Substitutions in a minibinder against a CAP domain-containing protein

The target is a CAP domain-containing protein from Xanthocytophaga.

Target sequence: MFVANKMCIYSYLISGFVLTSFFMVGCQKEEKDVEDMRSMLTLVNTIRTAGCQCGSDWIPPAQELTWNDTLSIAADNHATDMSKREYFDHISPEGTSPIQRAQQVGYSGLYIGENIARGYSSMQRVIDDWKASESHCKTMMDTLYTEMGAGRSETYWVQEFGSR

Starting binder sequence: MKELFSGYTLEELAKLFRKFELNEGNEGNMEEAIIAFFKDLGLPPPTKEQYQAFKEYLKKNQQ

Predicted starting complex, target first:
Amino acid sequence: MFVANKMCIYSYLISGFVLTSFFMVGCQKEEKDVEDMRSMLTLVNTIRTAGCQCGSDWIPPAQELTWNDTLSIAADNHATDMSKREYFDHISPEGTSPIQRAQQVGYSGLYIGENIARGYSSMQRVIDDWKASESHCKTMMDTLYTEMGAGRSETYWVQEFGSR
Amino acid sequence: MKELFSGYTLEELAKLFRKFELNEGNEGNMEEAIIAFFKDLGLPPPTKEQYQAFKEYLKKNQQ
């Protein structure tokens, strides 16, 4: 149903030669991870609709975001890359930025925001710490964005915000 | 609003900013990106008023 970064193979039966079933492995991990990360949207929208004190700045309530699958792919890719190659940065070792990564997976929006975190096993904990951090809070609250995606790999977490 | 932005129209700034983001490796923080952009143009850091006006323009004028 859903396709991961790696080739996602649905199980097919190859008929016509009769004696063997060939199964393409379903991409169950991708579907489960997407569903888990959609809870991130609910948490972010709770913050946006309430308004938030971001450091010294009160940010008034903002419109709710919608989920964007392409941004979620970008977020998951970056989280996976950071955990696999053991780095923690908005900019990849190749020098790619959040907007370049979003464009590489087909996102058409012009403006991208990104929050990253490492060392968390709880979505609520990472949201609380992003909320308590002035720059991350401002990114979650930014009225420029209309949609988001999120990804996680190990203890690495990524939010991608955009508008179209 | 030309004097607010040192002789640039908001449309000119928005076009330049899109190119700046694509070429300069924006880290995904819009406030920091806009500050760096103004510096790249040789402008002083934006005031809160300039920042908000520019963001509002970007929001309303997404081609």

All structures and binding changes here come from computational predictions of each variant's interface, not from measurements.

1. The starting binder is the reference until a variant improves on it. Its loop residue Asn26 only grazes the target's Ile91, Ser97 and Pro98. Is binding weaker or stronger with Asn26 to Tyr? Weaker, by prediction, so the reference stands. The variant cannot be placed reliably on the target, leaving the cause unclear.

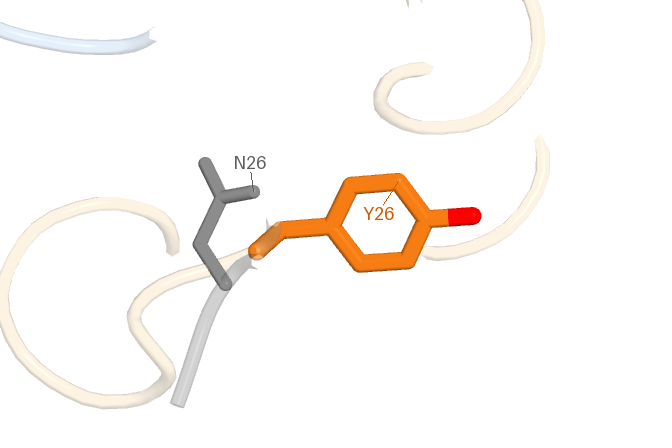
Binder Asn26 to Tyr, with the old side chain gray and the new one orange; target residues, blue in close-ups, are too distant to appear here. Dashes in these pictures mark polar contacts in a single prediction; the text goes by what most predictions agree on, which may be fewer bonds.

2. The binder's loop residue Gly28 makes a backbone-to-backbone hydrogen bond with the target's Glu114. What does Gly28 to Asp do to binding? It greatly impairs predicted binding and is dropped. No dependable bound structure emerges. Such a close approach may leave no room for a side chain, especially an acidic one beside a glutamate.

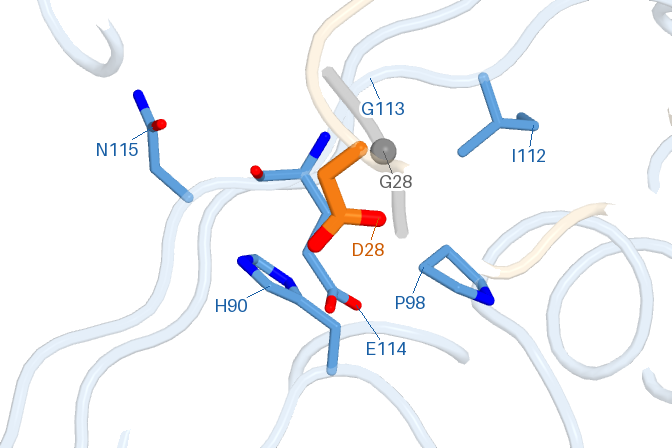
Gly28 to Asp, overlaid on the reference's pose, near target residues including Ile112, Gly113 and Glu114.

3. Lys55, in the binder's third helix, forms a salt bridge with the target's Asp142. Would Lys55 to His help or hurt the interaction? It is predicted to help, and this variant becomes the reference. His55 hydrogen-bonds to Asp142 and rests against both it and the target's Leu144. Binder Lys59 also gains contact with Leu144, while binder Glu27 loses its backbone hydrogen bond to target His90. The ring probably suits this spot by combining a polar bond with a flat packing surface.

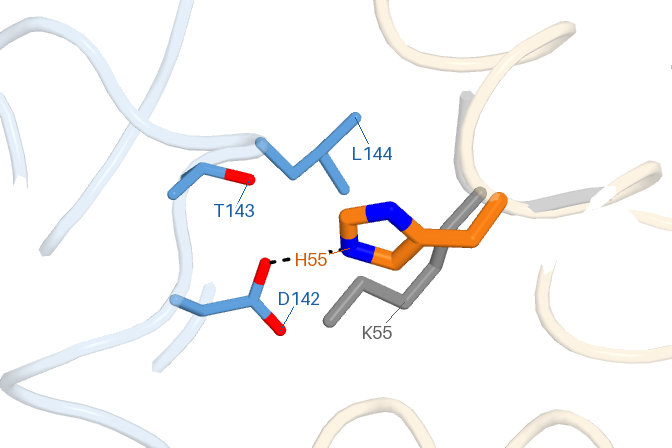
Lys55 to His, with the target's Asp142, Thr143 and Leu144.

4. Phe17, in the binder's first helix, lies against the target's Tyr111. Would Phe17 to Ile make the binder bind any differently from the reference? Yes, far more weakly in the prediction, so Phe17 stays. The variant has no reliable placement. A shorter, branched side chain may be unable to replace the contact between aromatic rings.

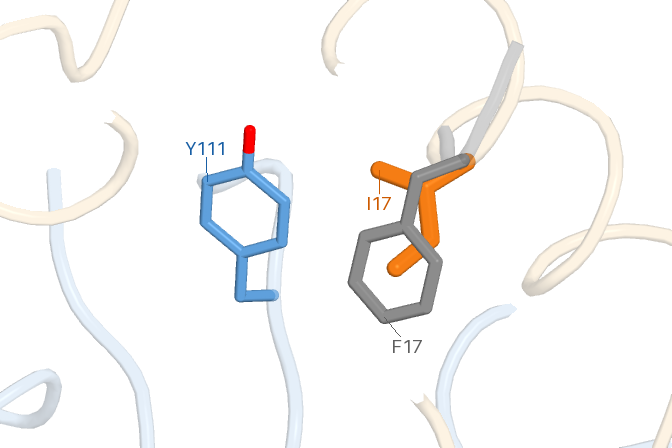
Phe17 to Ile, with the target's Tyr111.

5. The binder's His55 hydrogen-bonds to the target's Asp142 and touches its Leu144. Is binding weaker or stronger with His55 to Val? It is computed to be far weaker, and histidine is kept. The bound arrangement becomes uncertain. Unlike lysine and histidine, valine offers Asp142 no polar partner, which may explain the loss.

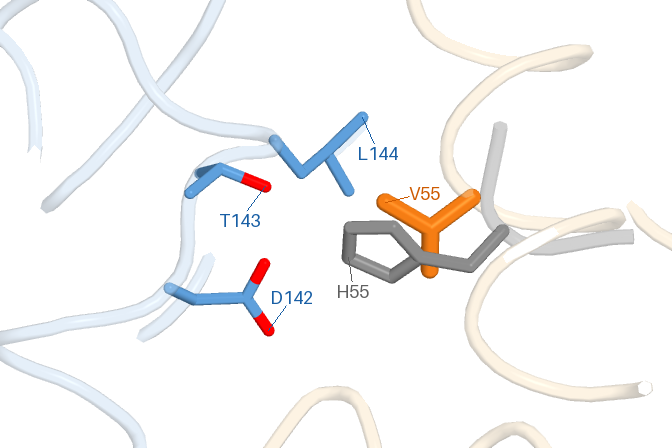
His55 to Val, with the target's Asp142, Thr143 and Leu144.

6. Glu27, in the binder's loop, now has no lasting contact with the target. What does Glu27 to Gly do to binding? It enhances predicted binding, giving a new reference. The backbone at position 27 regains its hydrogen bond to the target's His90. Glycine's flexibility may permit this, and removing the charge may also help, since Glu27 started out near the target's acidic Asp89.

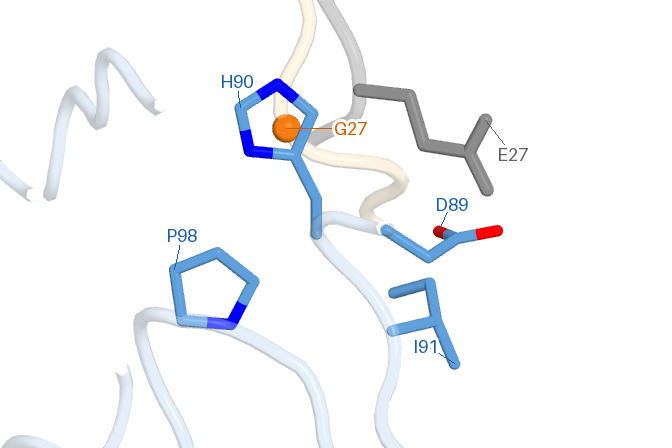
Glu27 to Gly, with the target's Asp89, His90, Ile91 and Pro98.

7. Asp40, in the binder's second helix, makes no consistent target contact. Would Asp40 to Tyr help or hurt? It is expected to hurt, so Asp40 remains. Tyrosine does not engage the target either, and the contacts do not explain the loss.

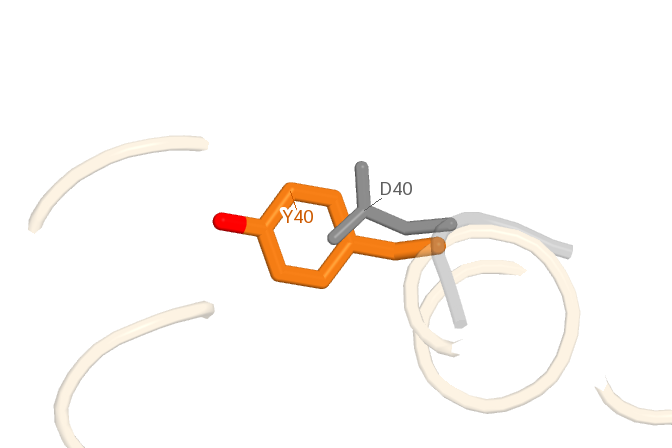
Asp40 to Tyr, with no target residue near enough to draw.

8. The binder's loop residue Asn29 hydrogen-bonds to target Ser135. In the third helix, Tyr51 brushes target Asp142 and Leu58 rests on target Tyr111, while Gln62, just beyond, hydrogen-bonds to the target's Ser163 and Leu144 backbone. Would Asn29 to Phe, Tyr51 to His, Leu58 to Phe and Gln62 to Glu together alter binding? Yes, modelled binding is far weaker, and none is kept. No trustworthy complex results. Lost hydrogen bonds could contribute, but no single substitution can be blamed.

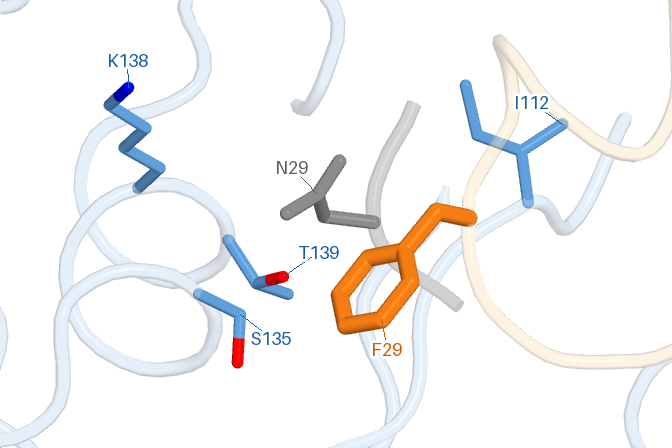
Asn29 to Phe, with the target's Ile112, Ser135, Lys138 and Thr139.

9. Leu22, in the binder's first helix, hydrogen-bonds through its backbone to the target's Gln100. Is binding weaker or stronger with Leu22 to Ala? Far weaker, the prediction says, so leucine stays. The backbone bond survives and binder Asn29 gains packing against target Ser135, so the contacts do not account for the drop. Leucine's bulk may support the helix or cover nearby target surface.

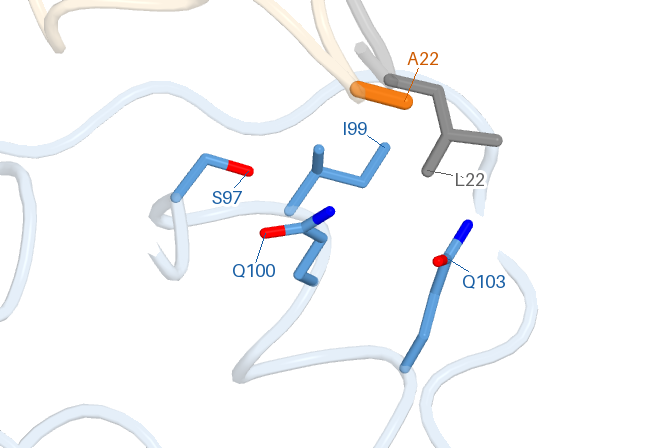
Leu22 to Ala, with the target's Ser97, Ile99, Gln100 and Gln103.

10. Binder Phe17 lies against target Tyr111, Glu21 skims target Ile99, Leu22 bonds through its backbone to target Gln100, and Lys59 leans on target Thr143. What do Phe17 to Tyr, Glu21 to Ala, Leu22 to Met and Lys59 to Leu do together? They severely impair predicted binding, and the reference stands. The variant finds no convincing position on the target. Positions 17 and 22 have both been sensitive, but their roles cannot be separated here.

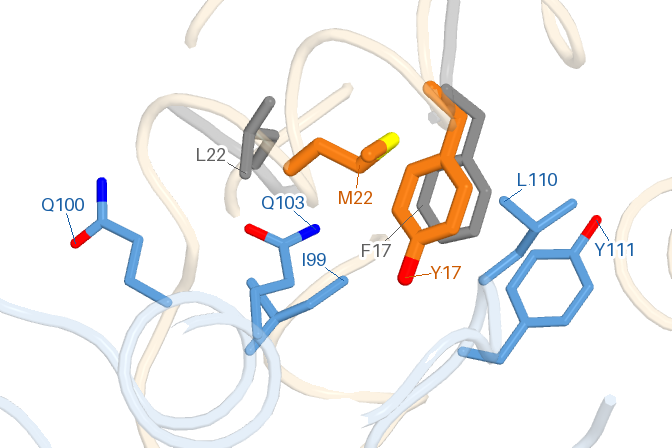
Leu22 to Met and Phe17 to Tyr, with target residues including Ile99, Gln100 and Tyr111.

11. Gln62, in the binder's tail, hydrogen-bonds to the target's Ser163 and Leu144 backbone. Would Gln62 to Arg help or hurt? It helps predicted binding and is carried forward. Arg62 hydrogen-bonds to the backbones of target Thr143 and Leu144, and lies against the target's Tyr111, Leu144, Thr146 and Ser163. Its long chain probably covers more surface, while its tip is well suited to backbone carbonyls.

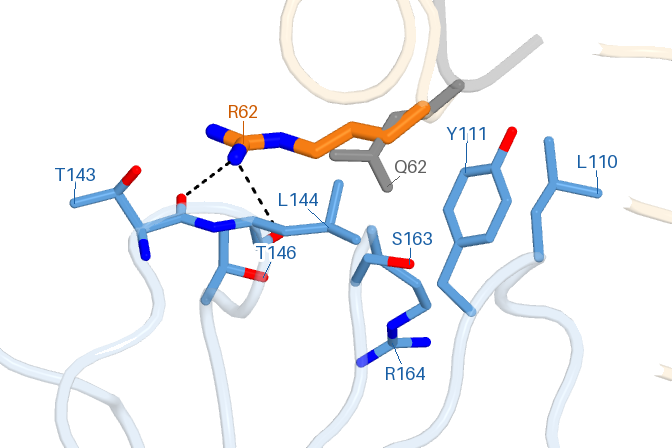
Gln62 to Arg, with target residues including Tyr111, Thr143, Leu144, Thr146 and Ser163.

12. Leu58, in the binder's third helix, rests on the target's Tyr111. Would Leu58 to Met leave binding any different from the reference? No, it is predicted to be essentially the same, and the reference stays. Met58 touches target Leu144 as well as Tyr111, while binder Leu22 and Asn29 gain contact with target Ile99 and Lys138, respectively. Either hydrophobic side chain seems adequate here.

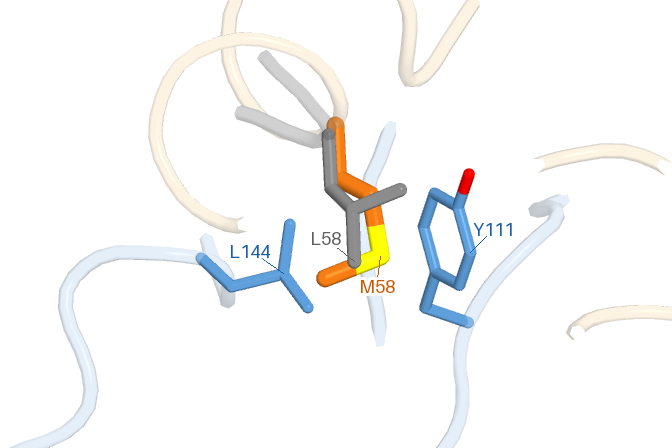
Leu58 to Met, with the target's Tyr111 and Leu144.

13. Binder Glu21 grazes target Ser97 and Ile99, Asn26 grazes target His90 and Ile91, loop residue Leu43 has no regular target contact, and Leu58 meets target Tyr111. Is binding weaker or stronger with Glu21 to Ala, Asn26 to Tyr, Leu43 to Met and Leu58 to Met? Stronger, as modelled, and all four enter the reference. Tyr26 hydrogen-bonds to the backbone of target Ile112 and Met58 adds contact with target Leu144, whereas Ala21 touches only lightly and Met43 stays unengaged. Among other shifts, binder Gly28 regains its bond to target Glu114, while binder Gly27 and Asn29 lose theirs to target His90 and Ser135. No substitution earns the credit alone. Tyr26 was unfavorable in the starting binder, so its effect may depend on its neighbors.

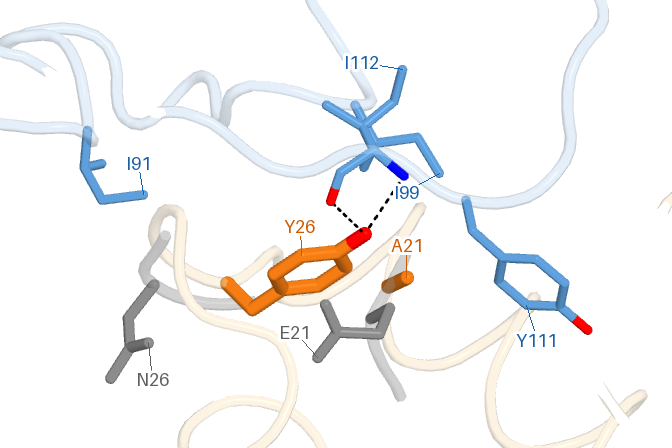
Asn26 to Tyr and Glu21 to Ala, with the target's Ile91, Ile99, Tyr111 and Ile112.

14. Asn23, in the binder's first helix, just reaches the target's Gln100. What does Asn23 to Arg do to binding? It leaves predicted binding about the same and is not adopted. Arginine makes the same glancing contact, suggesting that this position is peripheral.

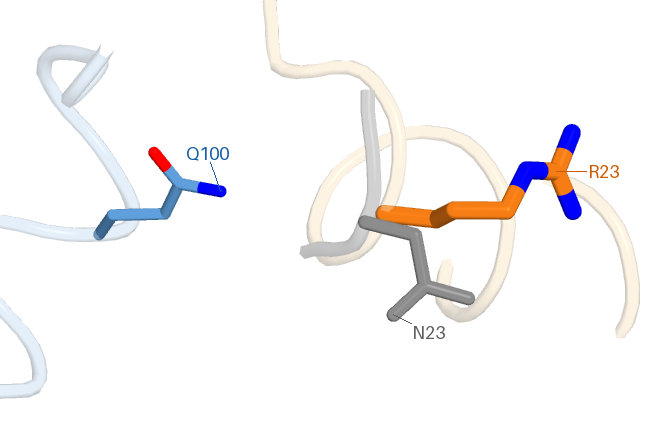
Asn23 to Arg, with the target's Gln100.

15. Met30, in the binder's second helix, sits against the target's Leu144. Would Met30 to Gln help or hurt? It hurts computed binding, so methionine stays. Gln30 still touches Leu144 and adds hydrogen bonds to the target's Tyr145 and Ile112 backbone. Further contacts form elsewhere, but binder His55 loses its packing against Leu144, as does Arg62 against target Thr146 and Arg164. The new bonds may not repay the cost of burying a polar amide beside a leucine.

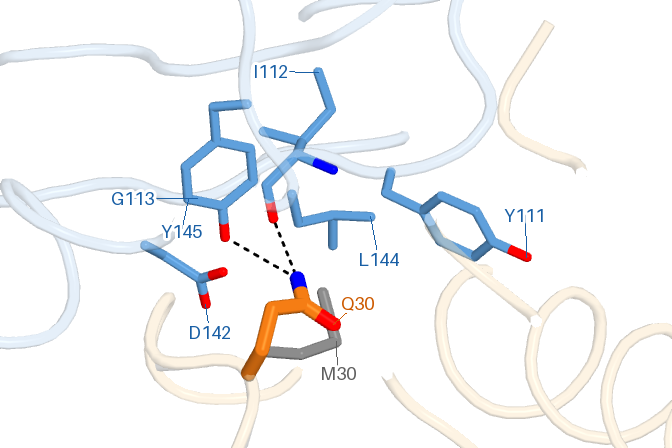
Met30 to Gln, with target residues including Ile112, Leu144 and Tyr145.

16. Ala14, in the binder's first helix, has no persistent target contact. Would Ala14 to Gln make the binder bind any differently? No, essentially no change is predicted, and alanine is kept. Gln14 hydrogen-bonds to target Tyr111, and binder Glu31 forms a salt bridge with target Lys138. These polar contacts may do little more than replace bonds to water.

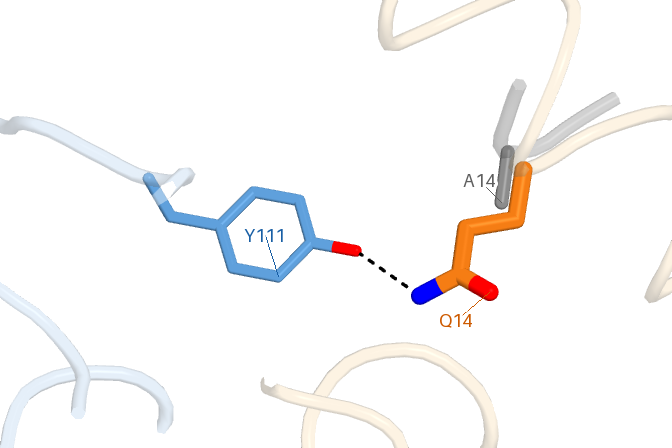
Ala14 to Gln, with the target's Tyr111.

17. Lys59, in the binder's third helix, hydrogen-bonds to target Thr143 and lies against it and target Leu144. Is binding weaker or stronger with Lys59 to Tyr? Neither, by prediction, so the reference holds. Tyr59 keeps only the Leu144 contact. Binder Arg62 trades its bonds to the Thr143 and Leu144 backbones for the backbone of target Arg164, and binder Asn29 bonds to target Thr139. Gains and losses plausibly cancel.

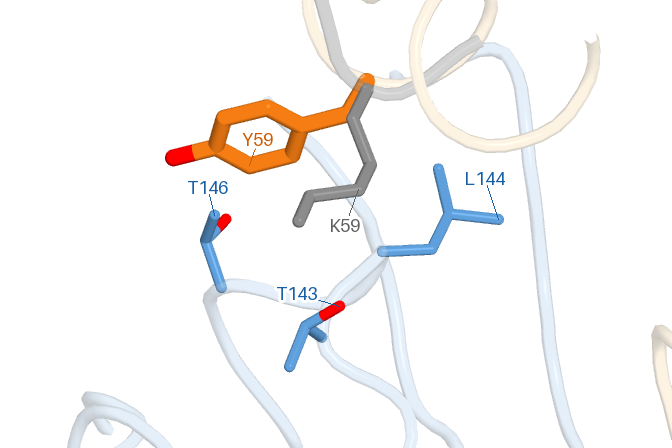
Lys59 to Tyr, with the target's Thr143, Leu144 and Thr146.

The best design overall is variant 13, which has a confidently modelled interface and is predicted to bind far better than the start. It carries Glu21 to Ala, Asn26 to Tyr, Glu27 to Gly, Leu43 to Met, Lys55 to His, Leu58 to Met and Gln62 to Arg.

Final binder sequence: MKELFSGYTLEELAKLFRKFALNEGYGGNMEEAIIAFFKDLGMPPPTKEQYQAFHEYMKKNRQ

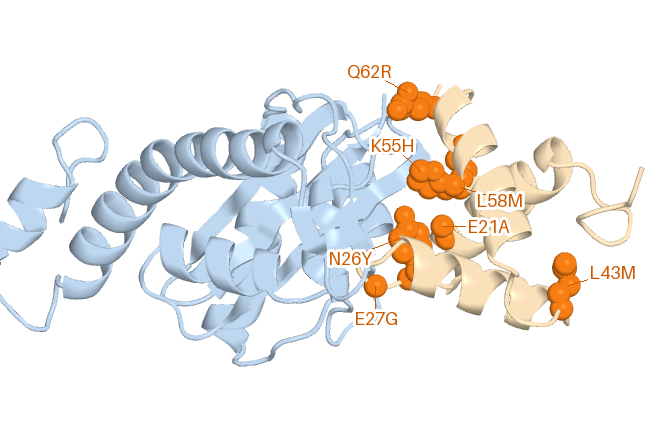
The final complex, with the target pale blue, the binder pale orange and side chains that differ from the start as orange spheres.

The predictions favor a binder that covers the target's Tyr111 and Leu144 with hydrophobic side chains: phenylalanine at binder position 17, methionine at 30, and leucine or methionine at 58. Beside that patch, they favor residues that both pack and hydrogen-bond, namely histidine at 55 for target Asp142 and arginine at 62 for the target's Thr143 and Leu144 backbones. They also prefer leucine at 22, against target Ile99 and Gln103, and glycines at 27 and 28, where the binder's loop approaches target His90 and Glu114. Tyrosine at 26 is supported only in combination with other substitutions.

In the binder, the predictions argue against acidic residues at 27 and 28, isoleucine at 17, alanine at 22, glutamine at 30, tyrosine at 40 and valine at 55. Extra hydrogen bonds alone do not reliably improve predicted binding, particularly when they come at the expense of packing around the target's Leu144.